The antibody Fv considered here covers a surface of strands and adjoining loops on the autoproteolytic subunit of bacterial DNA polymerase V, an error-prone translesion polymerase. Hydrophobic side chains share this surface with several aspartates and glutamates. All structures and effects on binding described here are computed predictions, not measurements.

Target sequence: MDKILDLNDLVIKHPQATFFVRVSGNSMINAGIKDGDILVIDKSLEPVEGKIVIANVDGEFVLKRIRKKGGKLYLYPENSDFNPIEIKEGMECEIWGVVTYVIHTIL

Starting Fv: VH: EVQLVESGGGLVQPGGSLRLSCAASGFTFDPSPSHWVRQAPGKGLEWVASIFMQVVFPYYADSVKGRFTISADTSKNTAYLQMNSLRAEDTAVYYCARPGLIGSRRRRYWGQGTLVTVSS VL: DIQMTQSPSSLSASVGDRVTITCRASQSIYKYLAWYQQKPGKAPKLLIYSADNLQSGVPSRFSGSRSGTDFTLTISSLQPEDFATYYCQQRRFRHRTFGQGTKVEIK

Here is the predicted structure of the unmutated complex.
């Protein structure tokens, strides 16, 4: 007999560190994140290259992908209309949480 | 030129409602956060609410939580503040503010403010 | 909630004076502190972001510094256009708290 899949069990690995937010606009469209999607965010995960994160950069929150390029670290928009942010030595960048799932409504 | 225009202020009786708008123009297509800050006559600046336009993630000062709702329409580059159950202590000039993301300059933009008066 | 305590609440000074304003955070905010100038009837103007970074177009007589949770705005040689009210604001936490303000008046 197949076990009934519980979405909370699937996406919530660290309950005290897991949050859900709704996406507004298409600033991350090239990552398959669309207006109205729900993001699952885990604040306990290590923010490594390739992950999509919510970060505080010099006092402003942003949603970007972490990229390493030419030995430098960037926060990349997944939309060609916007510019990446280079994380330079001495900048204040605090990762608030790592995006683990996108819940997209097809209907 | 970058511009923020507040609207919707006015005179309202206690218990009433108002909706403020902050329309942005001249920005590049950068979904930056929107902030509301108020200043009562003769008083200092008080942060009221913020919304991060990439996600629907609103935050409120304790003094307005449950009465005010911040929202945004990214397609219109506009943020809104719905103010319900207004009290005399909500009387203030309401400013909207947004960061600029033009290179590394870290510019901040402020509207000129809209006056809300809550009085019998 | 985080408290931002500004001092002094007001001061009188002459043109050419060195002016120092302090702001203390009730808990660590790293460098996520901004300084604003406000003149009567006008919106606030950003002077310093991330504790010690001068906003573009702001005169070099303005500077910011940090020691732990204590932050300082310094005006090295006060000019007539600097008579205004100054505010600090923390930006580390989502509740973006302002200090009470410091009014700088003509002596």
């Amino acid at each position: 007999m197949d076990k009934i899949l519980d979405l909370n069990d699937l996406v919530i690995k660290h309950p005290q560190a897991t949050f859900f937010v709704r996406v507004s606009g298409n600033s991350m469209i090239n990552a398959g994140i669309k207006d109205g999607d729900i993001l699952v965010i885990d604040k306990s995960l290590e923010p490594v290259e390739g992950k999509i994160v919510i970060a505080n950069v010099d006092g402003e929150f942003v949603l970007k992908r972490i990229r390493k390029k030419g030995g430098k670290l960037y926060l990349y928009p997944e939309n060609s209309d916007f510019n990446p942010i280079e994380i330079k030595e001495g900048m204040e960048c605090e990762i608030w949480g790592v995006v683990t799932y996108v819940i997209h409504t097809i209907l | 030129e970058v511009q923020l225009v507040e609207s919707g202020g006015g005179l309202v009786q206690p218990g009433g409602s108002l909706r403020l708008s902050c329309a942005a123009s001249g920005f590049t297509f950068d979904p930056s956060p929107s902030h509301w800050v108020r200043q009562a006559p003769g008083k200092g600046l008080e942060w009221v609410a913020s919304i991060f336009m990439q996600v629907v993630f609103p935050y409120y000062a304790d003094s307005v939580k449950g009465r005010f709702t911040i929202s945004a329409d990214t397609s219109k580059n506009t943020a809104y503040l719905q103010m319900n159950s207004l009290r005399a202590e909500d009387t203030a000039v309401y400013y909207c503010a947004r960061p600029g993301l033009i290179g590394s300059r870290r510019r901040r933009y402020w509207g000129q403010g809209t006056l809300v008066t809550v009085s019998s | 909630d985080i408290q931002m305590t500004q001092s002094p609440s007001s001061l009188s000074a002459s043109v050419g004076d060195r002016v120092t304003i302090t702001c203390r955070a009730s808990q660590s905010i790293y460098k996520y502190l901004a300084w604003y100038q406000q003149k009567p009837g006008k919106a606030p103007k950003l002077l310093i972001y991330s504790a010690d970074n001068l906003q573009s177009g702001v005169p070099s007589r303005f500077s910011g510094s940090r020691s732990g949770t204590d932050f300082t705005l310094t005006i090295s040689s006060l000019q007539p256009e600097d008579f205004a009210t100054y505010y600090c604001q923390q930006r580390r936490f989502r509740h973006r708290t302002f200090g009470q303000g410091t009014k700088v008046e003509i002596k």

Residues are numbered sequentially along each chain. Each round modifies the current lead, the best design so far.

## Round 1: Heavy-chain positions 33, 35 and 55

Changing heavy-chain proline 33 to tyrosine, histidine 35 to tyrosine and valine 55 to tryptophan is predicted to be severely damaging. Originally, His35 hydrogen-bonds to target Glu60, and Val55 rests against target Val21 and Arg22. The variant cannot be placed reliably. Larger rings may crowd the interface, but no single substitution can be blamed.

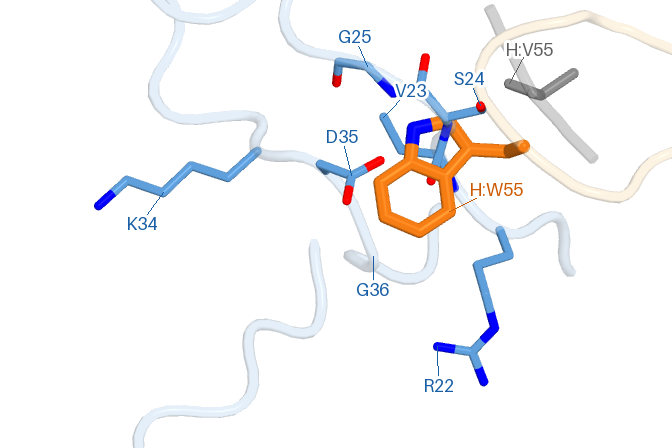
Heavy-chain valine 55 (gray) to tryptophan (orange), overlaid on the earlier pose near target Arg22, Val23 and Ser24 (blue). Each close-up shows one of several predicted models, with close polar atoms joined by dashes; some don't hold up in repeat predictions, and the text doesn't count them.

## Round 2: Heavy-chain positions 29 and 30, light-chain position 96

Heavy-chain phenylalanine 29 to isoleucine and aspartate 30 to phenylalanine, with light-chain arginine 96 to tyrosine, are strongly disfavored by the calculation. Both original heavy-chain residues touch target Phe82, while Arg96 forms a salt bridge with target Glu60 and hydrogen-bonds to the Gly59 backbone. Losing that charge pair may matter, though no dependable pose emerges.

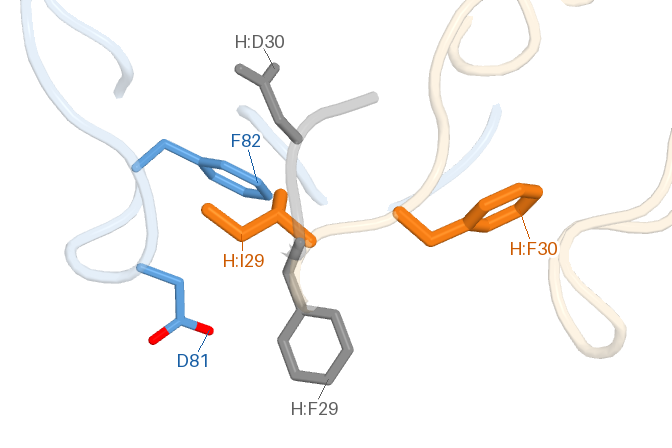
Heavy-chain phenylalanine 29 to isoleucine and aspartate 30 to phenylalanine, overlaid on the earlier pose beside target Asp81 and Phe82.

## Round 3: Heavy-chain position 33

With heavy-chain proline 33 to asparagine, predicted affinity rises. Proline only grazes target Glu60 and Phe61; asparagine fits against both and hydrogen-bonds to the Phe61 backbone. Gaining this polar contact apparently outweighs losses elsewhere, including the salt bridge from heavy-chain Arg108 to Glu60. The substitution is carried forward.

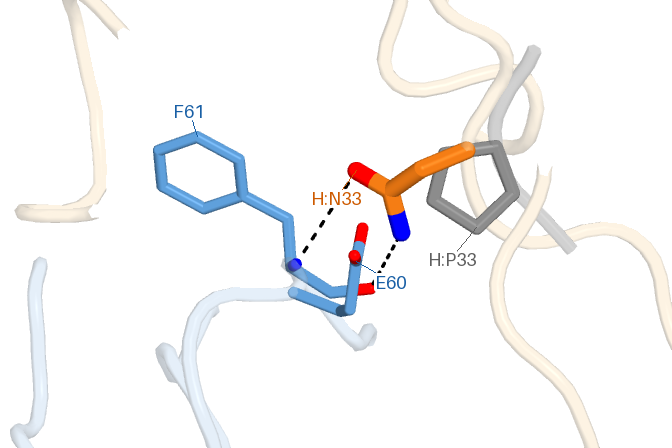
Heavy-chain proline 33 to asparagine, with target Glu60 and Phe61.

## Round 4: Light-chain position 32

Light-chain tyrosine 32 to phenylalanine improves the modelled interface. In the current lead, tyrosine contacts only target Glu92, whereas phenylalanine also reaches Asn56, Asp58, Cys93 and Glu94. Removing the hydroxyl may let the ring settle more closely. Light-chain Tyr49 and Ser50 now engage target Asp58, and heavy-chain Arg108 regains its salt bridge. This variant becomes the current lead.

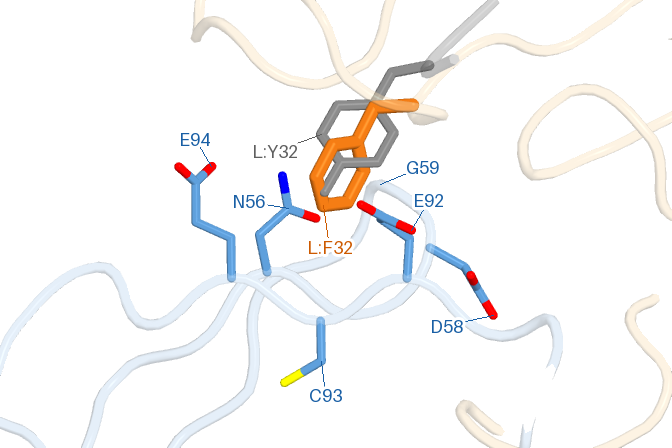
Light-chain tyrosine 32 to phenylalanine, with target Asn56, Asp58, Glu92 and Glu94.

## Round 5: Heavy-chain position 57

On changing heavy-chain phenylalanine 57 to glycine, predicted affinity falls sharply. The ring lies against target Phe61 and Trp96, while glycine holds no lasting contact. Heavy-chain Phe52 also loses target Ile54 and Val62. Lost aromatic packing and a more flexible loop could both contribute.

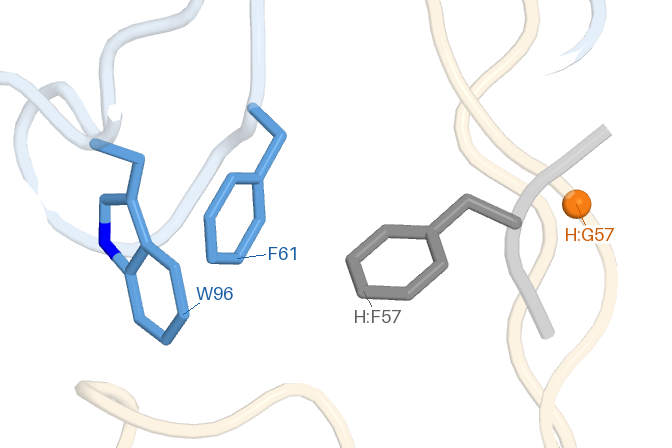
Heavy-chain phenylalanine 57 to glycine, with target Phe61 and Trp96.

## Round 6: Heavy-chain position 102

Heavy-chain isoleucine 102 to aspartate is predicted to be harmless, but brings no gain and is not kept. Isoleucine touches target Val57, Glu60, Val62 and Ile85; aspartate finds no stable partner. The contacts do not explain why this loss costs so little.

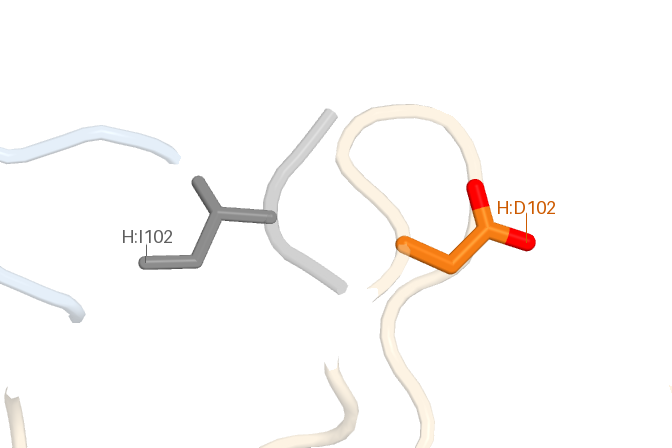
Heavy-chain isoleucine 102 to aspartate, with the earlier binder overlaid on the new pose and no target residue near enough to draw.

## Round 7: Heavy-chain position 103

Heavy-chain glycine 103 to glutamate leaves predicted affinity about level. Glutamate leans on target Ile85, which glycine scarcely reaches, but heavy-chain Ile102 loses target Glu60 and Val62. These changes may cancel, and glycine stays.

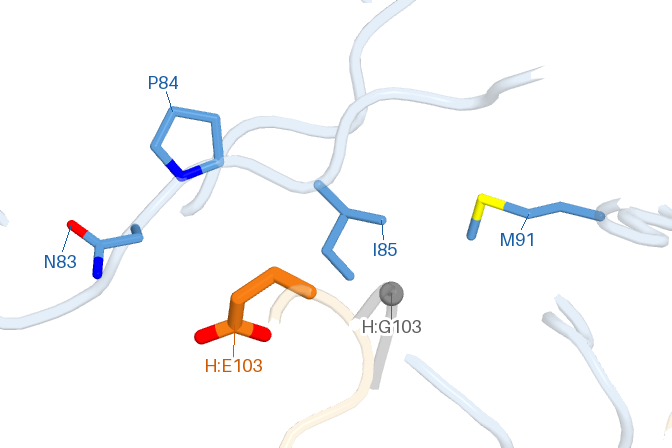
Heavy-chain glycine 103 to glutamate, with target Pro84, Ile85 and Met91.

## Round 8: Heavy-chain positions 29, 56 and 102

Together, heavy-chain phenylalanine 29 to aspartate, valine 56 to serine and isoleucine 102 to aspartate are predicted to be advantageous. Position 29 remains at the fringe of target Phe82, and position 56 gives up its packing and backbone hydrogen bond with target Arg22. Heavy-chain Phe57 also loses its aromatic partners.

In exchange, Asp102 hydrogen-bonds to target Asn83, heavy-chain Leu101 meets target Glu60 and Ile85, and heavy-chain Gly103 bonds backbone to backbone with target Pro84. A better-seated third heavy-chain loop may explain the gain, although Asp102 alone is neutral in round 6. The substitutions are carried forward, and credited, as a set.

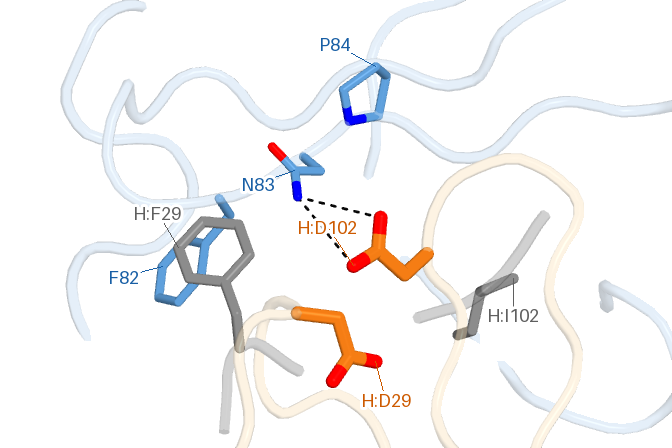
Heavy-chain isoleucine 102 to aspartate and phenylalanine 29 to aspartate near target Phe82, Asn83 and Pro84, with the earlier binder overlaid on the new pose.

## Round 9: Heavy-chain position 55

Heavy-chain valine 55 to isoleucine is predicted to be tolerated, without benefit. Either side chain sits against target Val21, so the extra carbon seems to add little. Valine remains.

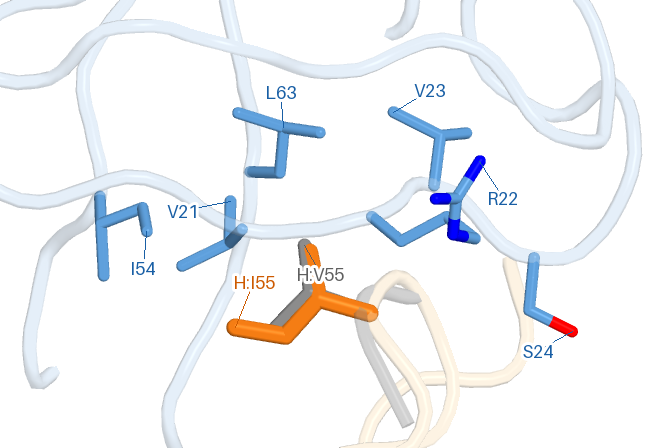
Heavy-chain valine 55 to isoleucine, with target Val21, Arg22 and Leu63.

## Round 10: Heavy-chain positions 33 and 52, light-chain position 91

When heavy-chain asparagine 33 to threonine and phenylalanine 52 to glycine join light-chain arginine 91 to alanine, the modelled interface deteriorates. Thr33 hydrogen-bonds to target Glu60 but lacks the bond to the Phe61 backbone. Gly52 abandons the hydrophobic patch of target Ile54, Phe61 and Val62. Ala91 trades a bond to the target Asp58 backbone for contacts with Asn56 and Gly59. Any of these losses could be responsible.

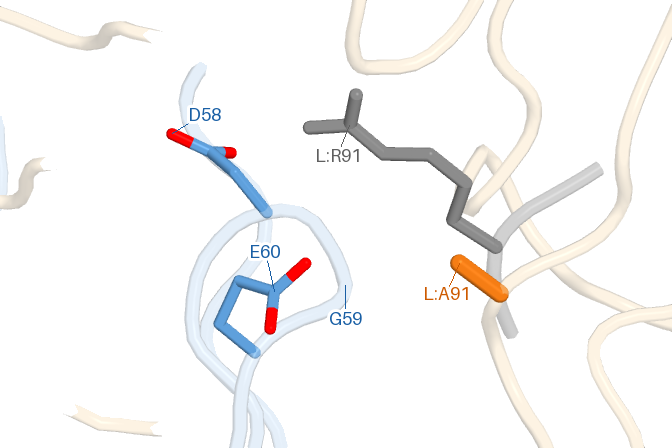
Light-chain arginine 91 to alanine, with target Asp58, Gly59 and Glu60.

## Round 11: Heavy-chain positions 54, 103 and 106

Combining heavy-chain glutamine 54 to glutamate, glycine 103 to glutamate and arginine 106 to tyrosine is predicted to be harmful. Glu54, lacking glutamine's amide donor, loses the hydrogen bond to the target Leu63 backbone. Glu103 forfeits backbone pairing with target Pro84 and Glu86, and Tyr106 replaces a salt bridge to target Asp58 with a hydrogen bond. The pose also shifts, further obscuring individual effects.

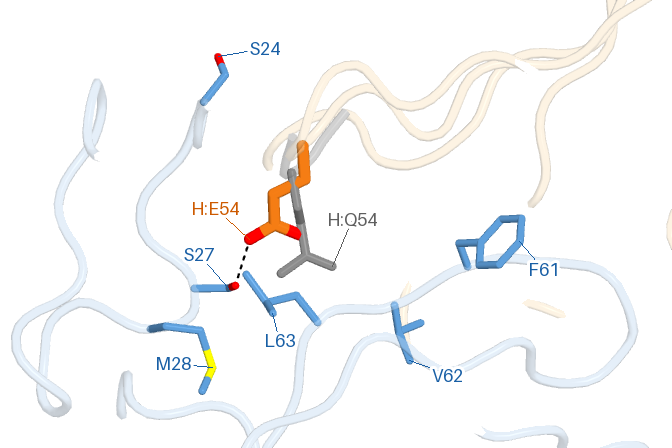
Heavy-chain glutamine 54 to glutamate, with target Ser24, Ser27 and Leu63.

## Round 12: Heavy-chain positions 54, 55 and 103

With heavy-chain glutamine 54 to glutamate, valine 55 to isoleucine and glycine 103 to glutamate, predicted affinity falls. Ile55 still touches target Val21, and Glu103 gains a salt bridge to target Lys88, but the bonds to the Leu63, Pro84 and Glu86 backbones again disappear. Since Ile55 alone is neutral, suspicion rests on the glutamates. Glu103 is tolerated in round 7, but that earlier lead has no such pairing at position 103 to lose.

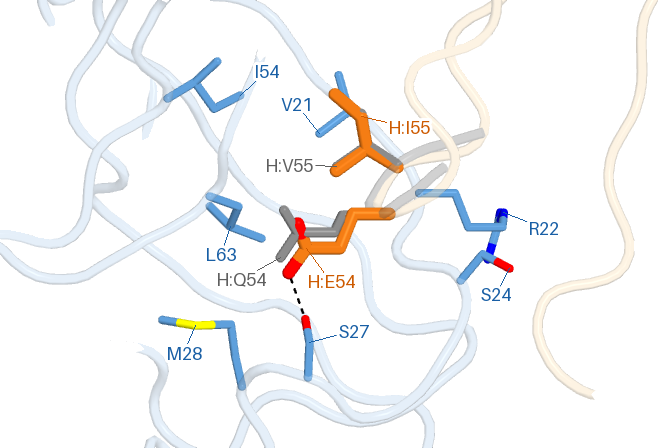
Heavy-chain glutamine 54 to glutamate and valine 55 to isoleucine, with target Val21, Ser24, Ser27 and Leu63.

## Round 13: Heavy-chain position 106

Alone, heavy-chain arginine 106 to tyrosine is neutral in the calculation. Arginine engages target Asp58, Glu86 and Met91; tyrosine instead lies against Ile85, perhaps compensating. This points toward the glutamates in round 11 as well. The current lead keeps arginine.

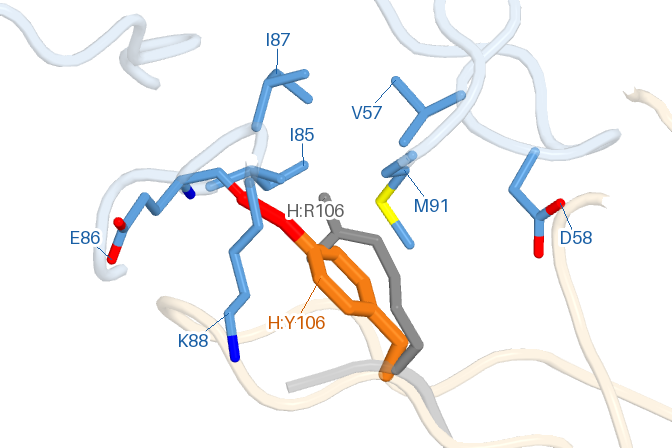
Heavy-chain arginine 106 to tyrosine, with target Asp58, Ile85, Glu86 and Met91.

## Round 14: Heavy-chain position 28

Heavy-chain threonine 28 to isoleucine makes little difference to predicted affinity and is not adopted. Both residues merely brush target Asp81 and Phe82, so added hydrophobicity probably has little to act on.

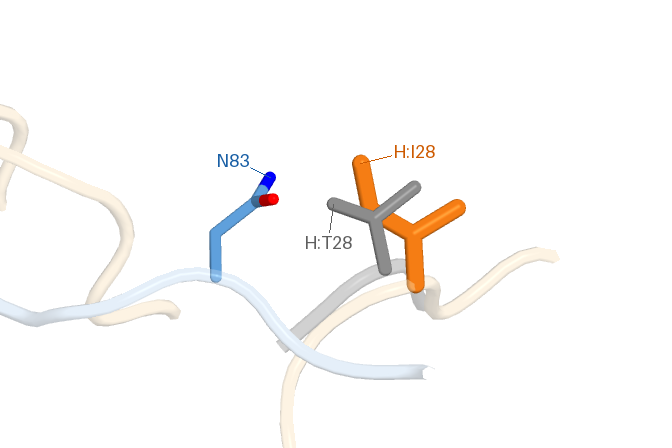
Heavy-chain threonine 28 to isoleucine, with target Asn83.

## Round 15: Light-chain position 53

Light-chain asparagine 53 to glutamine is neither favored nor disfavored by the calculation. A hydrogen bond to the target Gly90 backbone gives way to simple contact, suggesting that the bond is dispensable. Asparagine is retained.

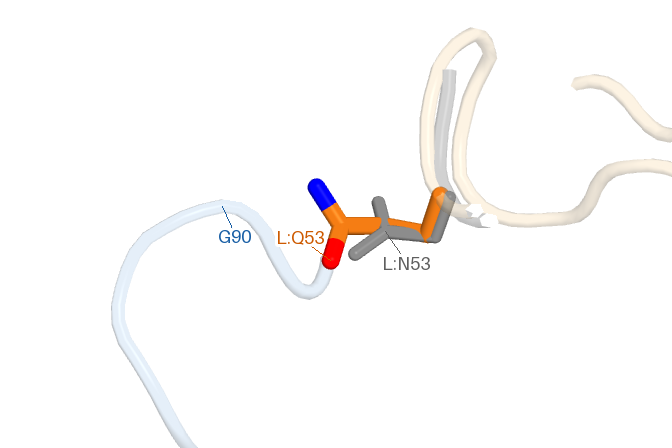
Light-chain asparagine 53 to glutamine, with target Gly90.

## What the predictions favor

The best design comes from round 8, with predicted affinity far above that of the starting Fv. It carries heavy-chain Asp29, Asn33, Ser56 and Asp102, and light-chain Phe32.

Final Fv: VH: EVQLVESGGGLVQPGGSLRLSCAASGFTDDPSNSHWVRQAPGKGLEWVASIFMQVSFPYYADSVKGRFTISADTSKNTAYLQMNSLRAEDTAVYYCARPGLDGSRRRRYWGQGTLVTVSS VL: DIQMTQSPSSLSASVGDRVTITCRASQSIYKFLAWYQQKPGKAPKLLIYSADNLQSGVPSRFSGSRSGTDFTLTISSLQPEDFATYYCQQRRFRHRTFGQGTKVEIK

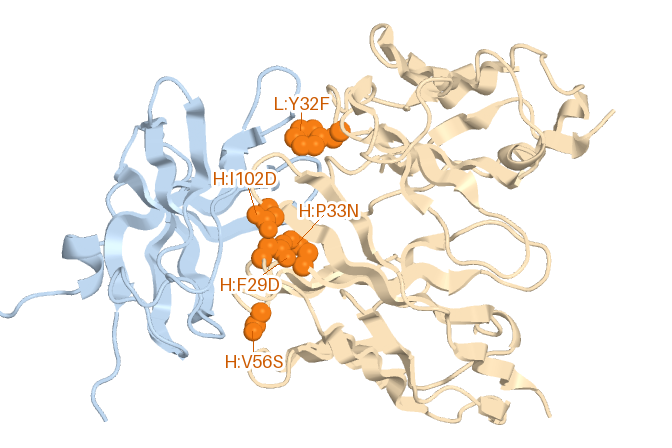
The final complex, with the target pale blue, the binder pale orange and side chains that differ from the start as orange spheres.

The predictions favor hydrogen bonding to this target's exposed backbone. Neutral amides suit heavy-chain positions 33 and 54, facing target Phe61 and Leu63, while heavy-chain Gly103 pairs with target Pro84 and Glu86. Nonpolar packing comes from light-chain Phe32, preferred over tyrosine, and from heavy-chain Phe52, Val55 and Leu101.

The target's acidic residues meet basic or polar partners: Glu60 engages heavy-chain His35 and Arg108 and light-chain Arg96, while Glu94 pairs with light-chain Arg92. These roles are inferred from the modelled contacts, as none is tested alone.

Heavy-chain positions 28, 55 and 106 and light-chain position 53 accept the single substitutions tried, without gain. The calculation disfavors glycine at heavy-chain position 57, along with combinations that introduce several bulky rings, remove heavy-chain Phe52 or light-chain Arg96, or place glutamate at both heavy-chain positions 54 and 103.